# A nanobody against an Actinomycetes DUF86 protein, one substitution at a time

The starting design was a 121-residue nanobody modelled against a largely helical surface of its target, a DUF86 domain-containing protein from Actinomycetes. All structures and binding outcomes here were computed, and none was checked by experiment.

Target sequence: MPGPCMRREFLILSELRDAAIAARDLVGDLSAPDINADPMRRAALLWQFTVLGEAANQIPDGIRDANPQIPWRAASRMRNRIVHGYWDIDVETLVATAADDLPAMIAELEALIGQFT

Starting nanobody: QVQLVESGGGLVQAGGSLRLSCAASGFTFSINKMRWYRQAPGKEREWVAAISSDGGKTYYADSVKGRFTISRDNAKNTVYLQMNSLKPEDTAVYYCNVLVKEAPFIRERYWGQGTQVTVSA

The two are predicted to dock like this:
Amino acid sequence: MPGPCMRREFLILSELRDAAIAARDLVGDLSAPDINADPMRRAALLWQFTVLGEAANQIPDGIRDANPQIPWRAASRMRNRIVHGYWDIDVETLVATAADDLPAMIAELEALIGQFT
Amino acid sequence: QVQLVESGGGLVQAGGSLRLSCAASGFTFSINKMRWYRQAPGKEREWVAAISSDGGKTYYADSVKGRFTISRDNAKNTVYLQMNSLKPEDTAVYYCNVLVKEAPFIRERYWGQGTQVTVSA
């Protein structure tokens, strides 16, 4: 039997999933004021959303079109807002996204990654 | 569409009290966290207080802790700010605020028109 697929798409999807998990965990039960009071955690959260959005942008159109339930474009747009508007970042939006949206996205990503194995 | 309408502002002497109200419509109030901000002349808008969707958790800026109380009535789609022991430093336009989810990764922040609170010495 051939080993696991090590295609570029599998690696990018794994990076995307891992960034989503990290962003969710950085927020945990914390509020936006808690994140803003912790500059190192805030910077790490911004970085993970940047990685997440960049990875989403690199996924081939075929995979993205077959999985419209994953918010590929919205994740990429959020990364663009962070990169181009760093001093105007709405941390509360990031915290809400991590708490409310990432759990479902992680589950969808894990199901999709499972198809490669 | 989303509307937030503040009321209850006015002129009051230092040490006095005011109760602000924010009537909300155009979104599902009962599932959304609500917030109060204020903006004093010549200063940036600053967060004052927040309340969870069910009212079970409240949060305050250090400058107002022990003096201000946020509450909500989900049956009336209204959030309140009880302001006691007012100081001249509390003079500002007070805004209520909501961050409404439009889609995954997409939130929109909405502001009311504000209500003026003026605290005389």

Residues are numbered sequentially along each chain, without an antibody numbering scheme, and every substitution was in the nanobody.

The third binding loop, CDR3, supplied most of the interface. Its Phe105 sat in a mostly hydrophobic patch, flanked by Pro104 and Ile106. Lys101, Arg107 and Arg109, along with Arg35 of CDR1, formed salt bridges with acidic target residues. Each trial altered the best design so far, called the incumbent, and was judged against it.

## Trial 1: p.Arg109Leu

Leucine replaced Arg109 of CDR3, which had formed salt bridges with target Asp90 and Glu92. Predicted binding was weaker, and arginine stayed. The leucine only grazed Asp90, and its hydrocarbon side chain was probably a poor partner for two carboxylates.

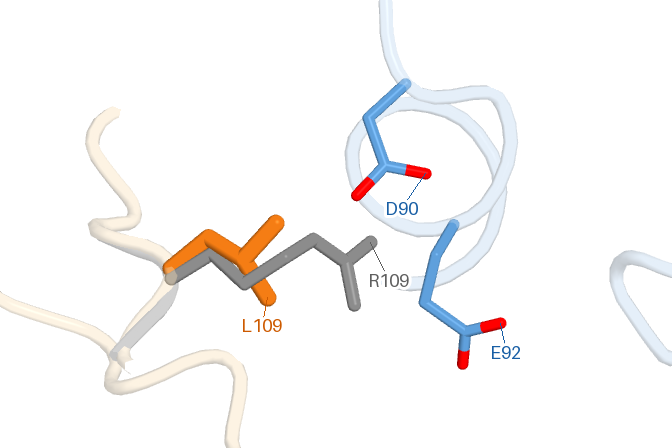
The p.Arg109Leu substitution beside target Asp90 and Glu92, with the old side chain in gray, the new one in orange and target residues in blue. Only one of the repeated predictions is pictured each time, with dashes for its possible hydrogen bonds; some don't hold up in repeat predictions, and the text doesn't count them.

## Trial 2: p.Lys101Tyr

Lys101 of CDR3, paired with target Asp101, became tyrosine. The substitution was predicted to be neutral and was not kept. Tyrosine scarcely reached Asp101, while nanobody Leu99 gained a contact with target Thr93. Either the salt bridge contributed little or the new packing offset its loss.

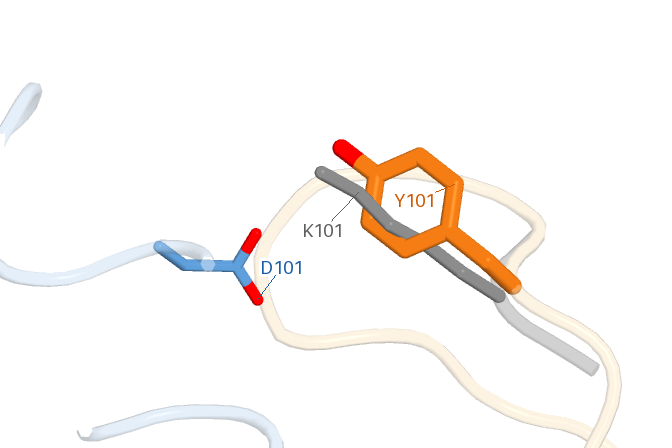
The p.Lys101Tyr substitution beside target Asp101.

## Trial 3: p.Val100Leu

Val100 of CDR3, which had no consistent contact with the target, was lengthened to leucine. This was predicted to be beneficial, and the variant became the incumbent. Leucine made no consistent contact either, so the contacts did not explain the gain. An effect on loop shape was one possibility.

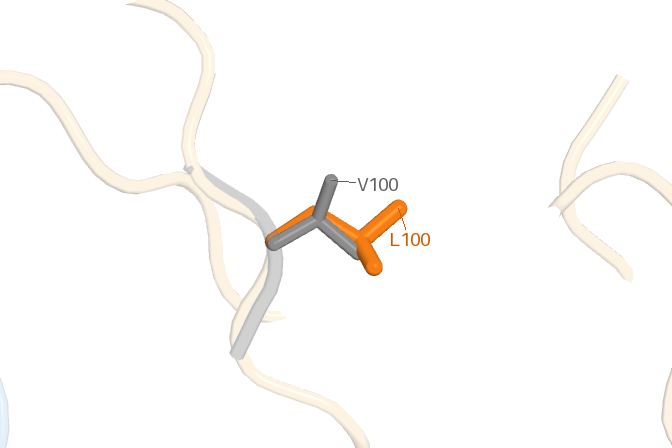
The p.Val100Leu substitution, with no target residue near enough to draw.

## Trial 4: p.Phe105Ser

Serine replaced Phe105 of CDR3, whose ring had nestled among target residues including Leu52, Pro71, Ala74, Met78, Leu102 and Met105 while its backbone hydrogen-bonded to target Asp101. The predicted loss was large, and phenylalanine stayed. The nanobody could no longer be placed reliably, suggesting that the ring was an anchor for which a small polar side chain could not substitute.

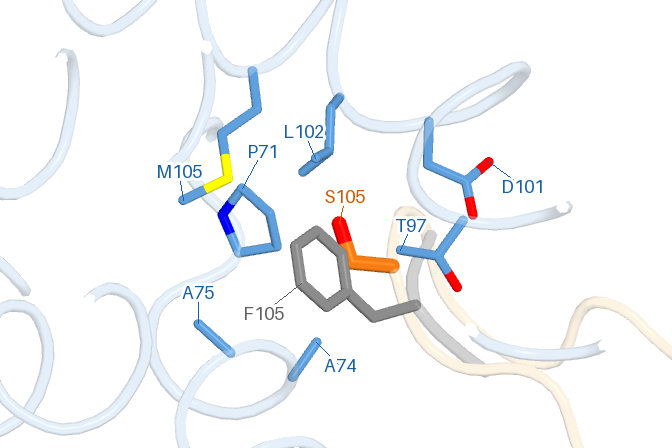
The p.Phe105Ser substitution among target Pro71, Ala74, Ala75, Thr97, Asp101, Leu102 and Met105.

## Trial 5: p.Arg35Gly

Arg35 of CDR1, which lay against target Glu92 and formed a salt bridge with it, became glycine. Predicted binding was about the same, so the incumbent stood. Glycine had no lasting target contact. The bridge may have added little, as can happen when charges must shed water to pair.

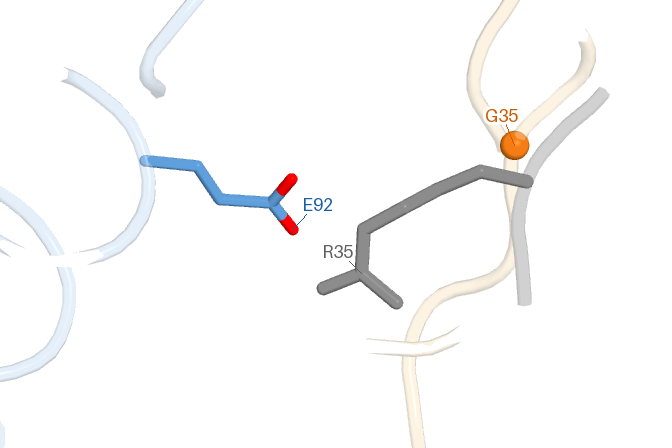
The p.Arg35Gly substitution beside target Glu92.

## Trial 6: p.Arg107Tyr

Tyrosine replaced Arg107 of CDR3, which had touched target Thr93 and Ala96 and formed salt bridges with Asp100 and Asp101. The substitution was predicted to strengthen binding and was carried forward. Tyrosine lay along target Thr93, Ala96 and Thr97, hydrogen-bonding to the Ala96 backbone and to Asp101. A rigid ring with a polar tip apparently suited this helix better than a flexible charged chain.

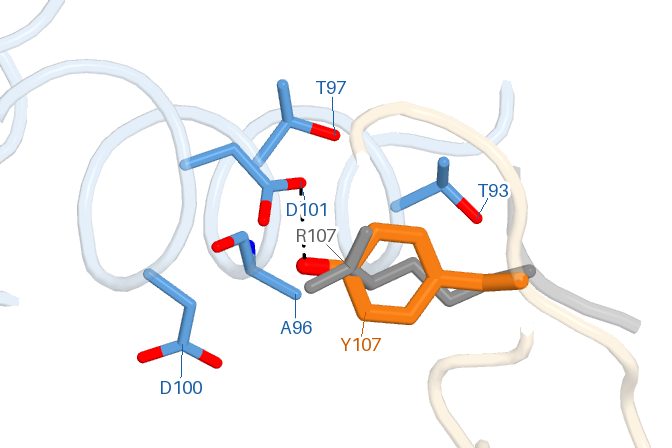
The p.Arg107Tyr substitution with target Thr93, Ala96, Thr97, Asp100 and Asp101.

## Trial 7: p.Tyr107Ala

The new Tyr107, with its helix packing and two hydrogen bonds, was cut back to alanine. This was predicted to be deleterious, and tyrosine remained. Alanine only brushed target Thr93, and nanobody Ile106 lost contact with target Ala74. The previous gain therefore seemed to depend on what tyrosine supplied, beyond simply removing arginine.

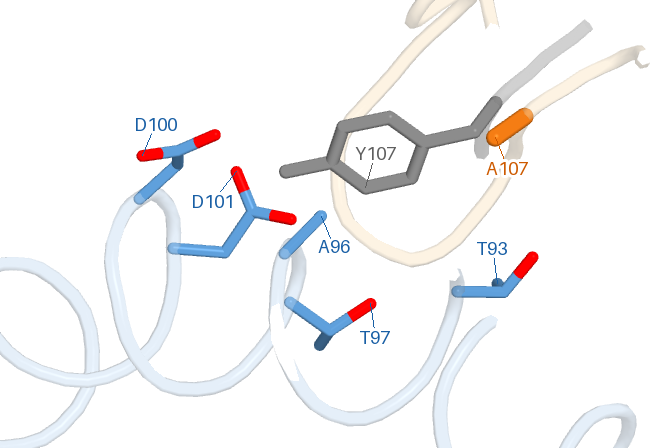
The p.Tyr107Ala substitution with target Thr93, Ala96, Thr97, Asp100 and Asp101.

## Trial 8: p.Pro104Gly

Glycine replaced Pro104 of CDR3, which had rested on target Pro71. Predicted binding was far weaker, and proline stayed. Glycine made only glancing contact with target Ala74 and Asp101. Nanobody Phe105 lost its contact with target Leu52 and its backbone hydrogen bond, and neighboring Ile106 left Ala74. Proline restricts the backbone whereas glycine frees it, so the loop presenting the anchor had probably loosened.

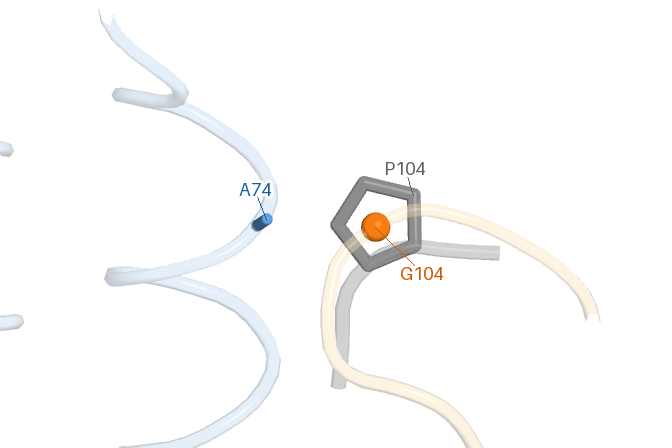
The p.Pro104Gly substitution near target Ala74, with the old nanobody laid onto the new pose.

## Trial 9: p.Pro104His

The same proline, still against target Pro71, was changed to histidine. A predicted loss followed, smaller than with glycine, and the incumbent stood. Histidine kept the Pro71 contact and added a hydrogen bond to target Asp101, but nanobody Ile106 again left target Ala74. The extra bond apparently could not make up for proline's backbone restraint.

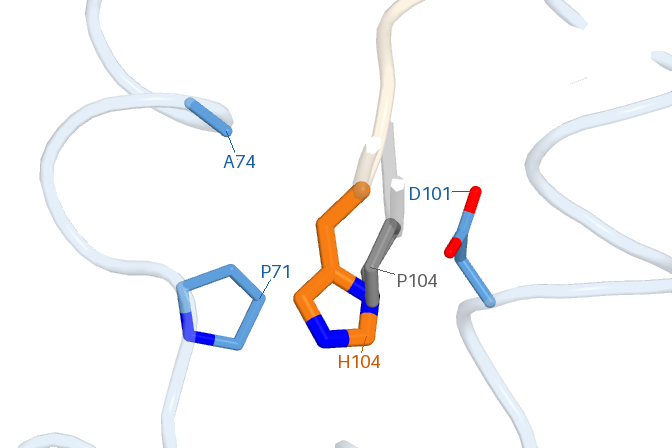
The p.Pro104His substitution with target Pro71, Ala74 and Asp101.

## Trial 10: p.Lys57Arg

Lys57 of CDR2, which had no regular partner on the target, became arginine. The substitution was predicted to be neutral and was set aside. Arginine hydrogen-bonded to the backbone of target Asp29, in a loop where such a bond may have offered little advantage over water.

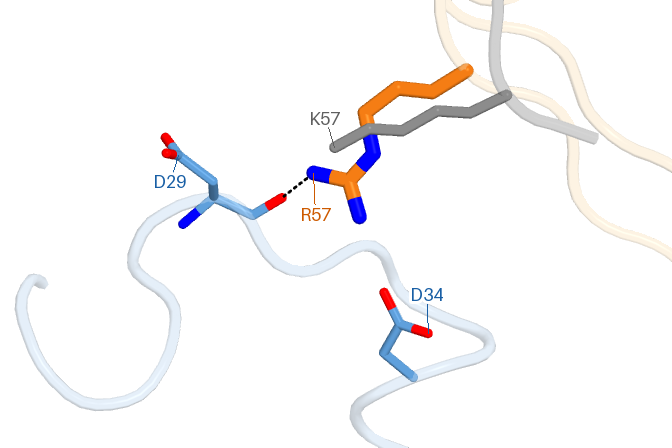
The p.Lys57Arg substitution near target Asp29 and Asp34.

## Trial 11: p.Arg109His

Histidine replaced Arg109, the salt-bridge partner of target Asp90 and Glu92. Predicted binding was stronger, making this the incumbent. Histidine packed against both acids and hydrogen-bonded to Asp90, although nanobody Ile106 lost contact with target Ala74. The compact ring probably combined a close fit with the polarity that leucine had lacked.

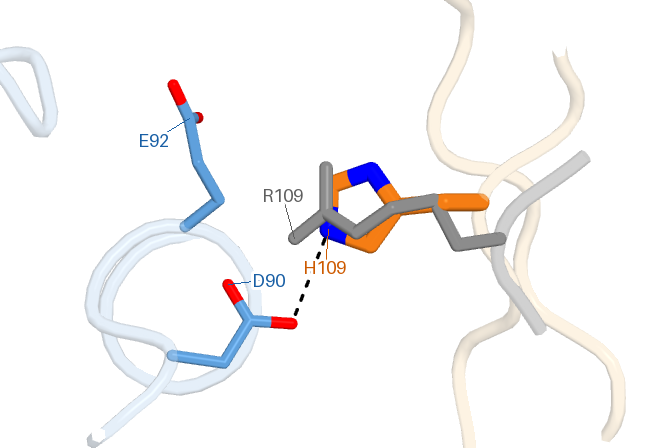
The p.Arg109His substitution beside target Asp90 and Glu92.

## Trial 12: p.Leu99Phe

Leu99 of CDR3, which rested against target Glu92, was enlarged to phenylalanine. This was predicted to be strongly deleterious and was discarded. The ring touched target Glu92, Thr93 and Ala96, and nanobody His109 gained a hydrogen bond to Glu92. However, nanobody Arg35, Trp47 and Tyr59 lost their packing against target Glu92, Pro33 and Ser31, respectively. The added bulk may have propped apart the rest of the interface.

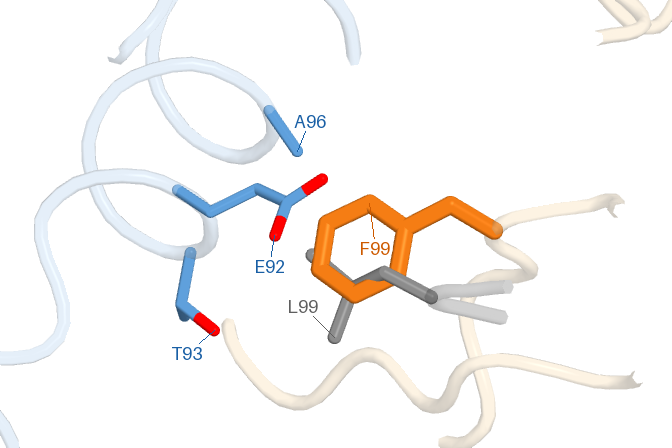
The p.Leu99Phe substitution with target Glu92, Thr93 and Ala96.

## Trial 13: p.Tyr107Leu

Leucine replaced Tyr107, which had covered target Thr93, Ala96 and Thr97 and hydrogen-bonded to Ala96 and Asp101. The substitution was predicted to weaken binding greatly, so tyrosine stayed. Leucine retained only the Thr93 contact. As with alanine, a nonpolar side chain seemed insufficient without tyrosine's reach, flat face and hydroxyl.

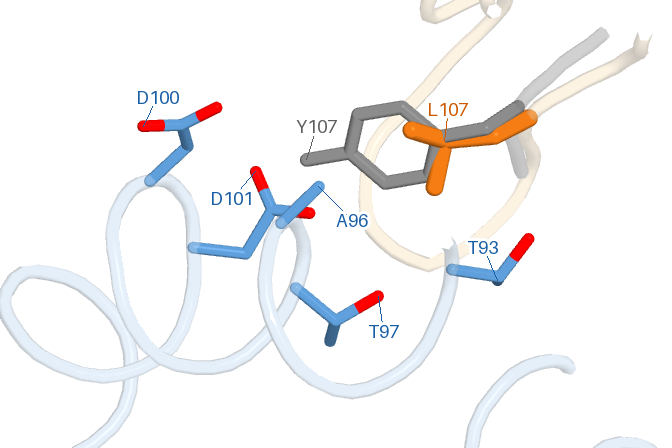
The p.Tyr107Leu substitution with target Thr93, Ala96, Thr97, Asp100 and Asp101.

## Trial 14: p.His109Gln

His109, packed against target Asp90 and Glu92 and hydrogen-bonded to the former, became glutamine. The result was a predicted loss, and histidine remained. Glutamine kept the hydrogen bond but lost the packing, while nanobody Ile106 regained target Ala74. This suggested that the ring's fit mattered alongside its polarity.

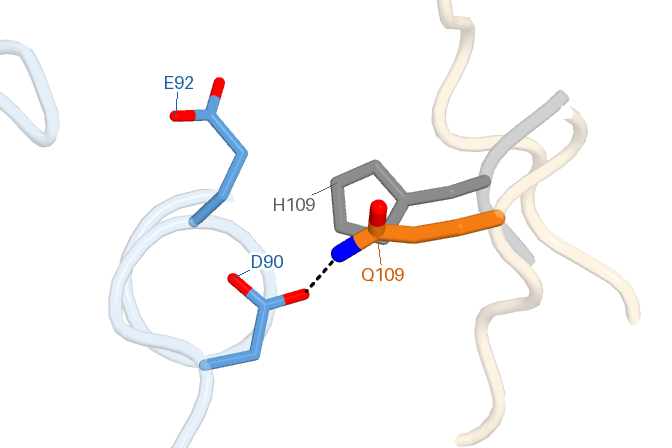
The p.His109Gln substitution beside target Asp90 and Glu92.

## Trial 15: p.Leu99Ile

Leu99, in contact with target Glu92, was exchanged for its isomer isoleucine. Predicted binding was weaker, and leucine stayed. Isoleucine still touched Glu92, but nanobody His109 no longer packed against that residue. Branching nearer the backbone may have disturbed how the two side chains shared it.

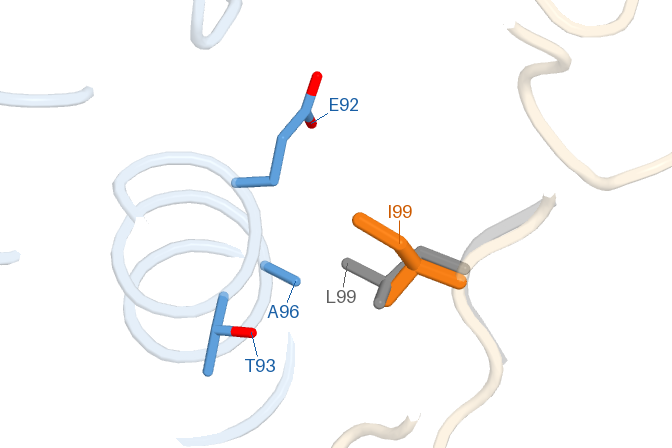
The p.Leu99Ile substitution with target Glu92, Thr93 and Ala96.

## Trial 16: p.Tyr59His

Histidine replaced Tyr59 of CDR2, which had leaned on target Ser31 and Pro33. This was predicted to be neutral, leaving the incumbent in place. Histidine lost Pro33 but kept touching Ser31 and added a hydrogen bond to it, plausibly an even trade.

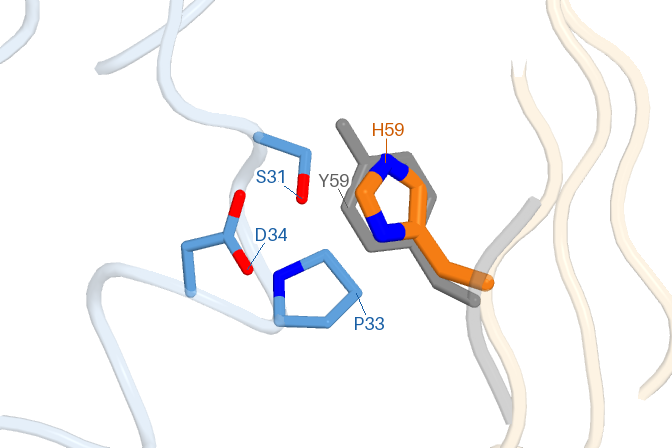
The p.Tyr59His substitution with target Ser31, Pro33 and Asp34.

## Trial 17: p.His109Asp

His109, seated against target Asp90 and Glu92, became aspartate. A large predicted loss followed, and histidine was retained. The pose shifted, and the aspartate formed a salt bridge with target Arg81. Nanobody Arg35 left target Glu92 for Asp88 and Asp90, while nanobody Trp47 lost target Pro33. Repulsion between the new carboxylate and the acidic patch probably drove the rearrangement.

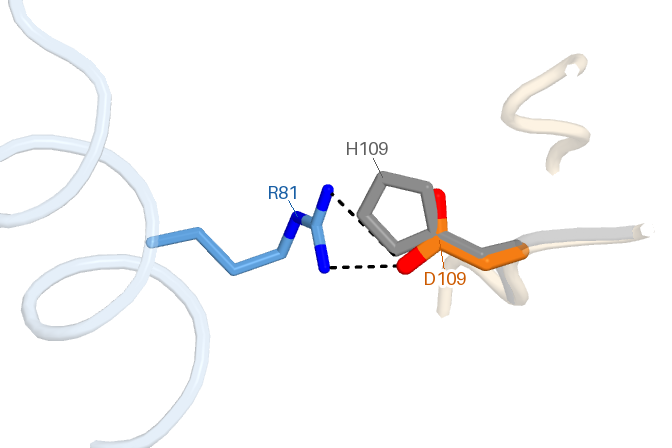
The p.His109Asp substitution near target Arg81, with the old nanobody laid onto the new pose.

## The final design

The best design carried p.Val100Leu, p.Arg107Tyr and p.Arg109His, all in CDR3. Its predicted binding was far stronger than that of the starting nanobody, and its interface was modelled with confidence.

Final nanobody: QVQLVESGGGLVQAGGSLRLSCAASGFTFSINKMRWYRQAPGKEREWVAAISSDGGKTYYADSVKGRFTISRDNAKNTVYLQMNSLKPEDTAVYYCNVLLKEAPFIYEHYWGQGTQVTVSA

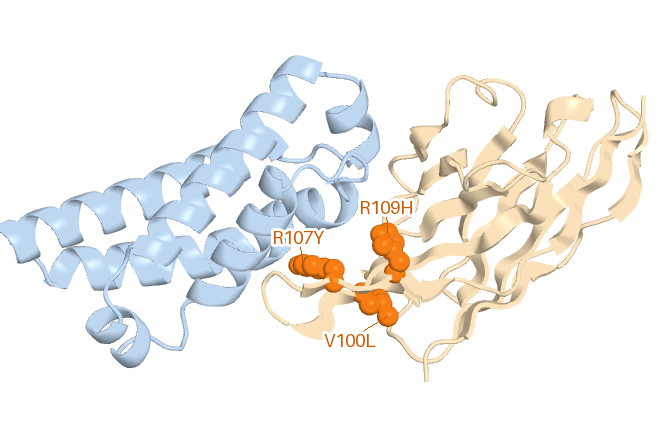
The whole final complex, with the target in pale blue, the nanobody in pale orange and side chains that differ from the start as orange spheres.

## What this target wants from a binder

The predictions favored an interface carried by CDR3. Nanobody position 105 called for a large hydrophobic anchor, phenylalanine, with proline at 104 probably holding it in place. At 107, tyrosine offered both packing and hydrogen bonds along the target helix. At 109, histidine's compact polar ring best suited target Asp90 and Glu92. Leucine was preferred at nanobody positions 99 and 100, at the latter for reasons the contacts did not reveal.

The predictions disfavored shrinking the anchor to serine, replacing the proline, placing aliphatic residues at 107 or 109, adding bulk or an earlier branch at 99, and facing the acidic patch with a negative charge. Nanobody positions 35, 57, 59 and 101 each tolerated the one substitution tried. Although the site was acidic, predicted binding seemed to depend more on well-fitted rings that preserved the wider interface than on salt bridges.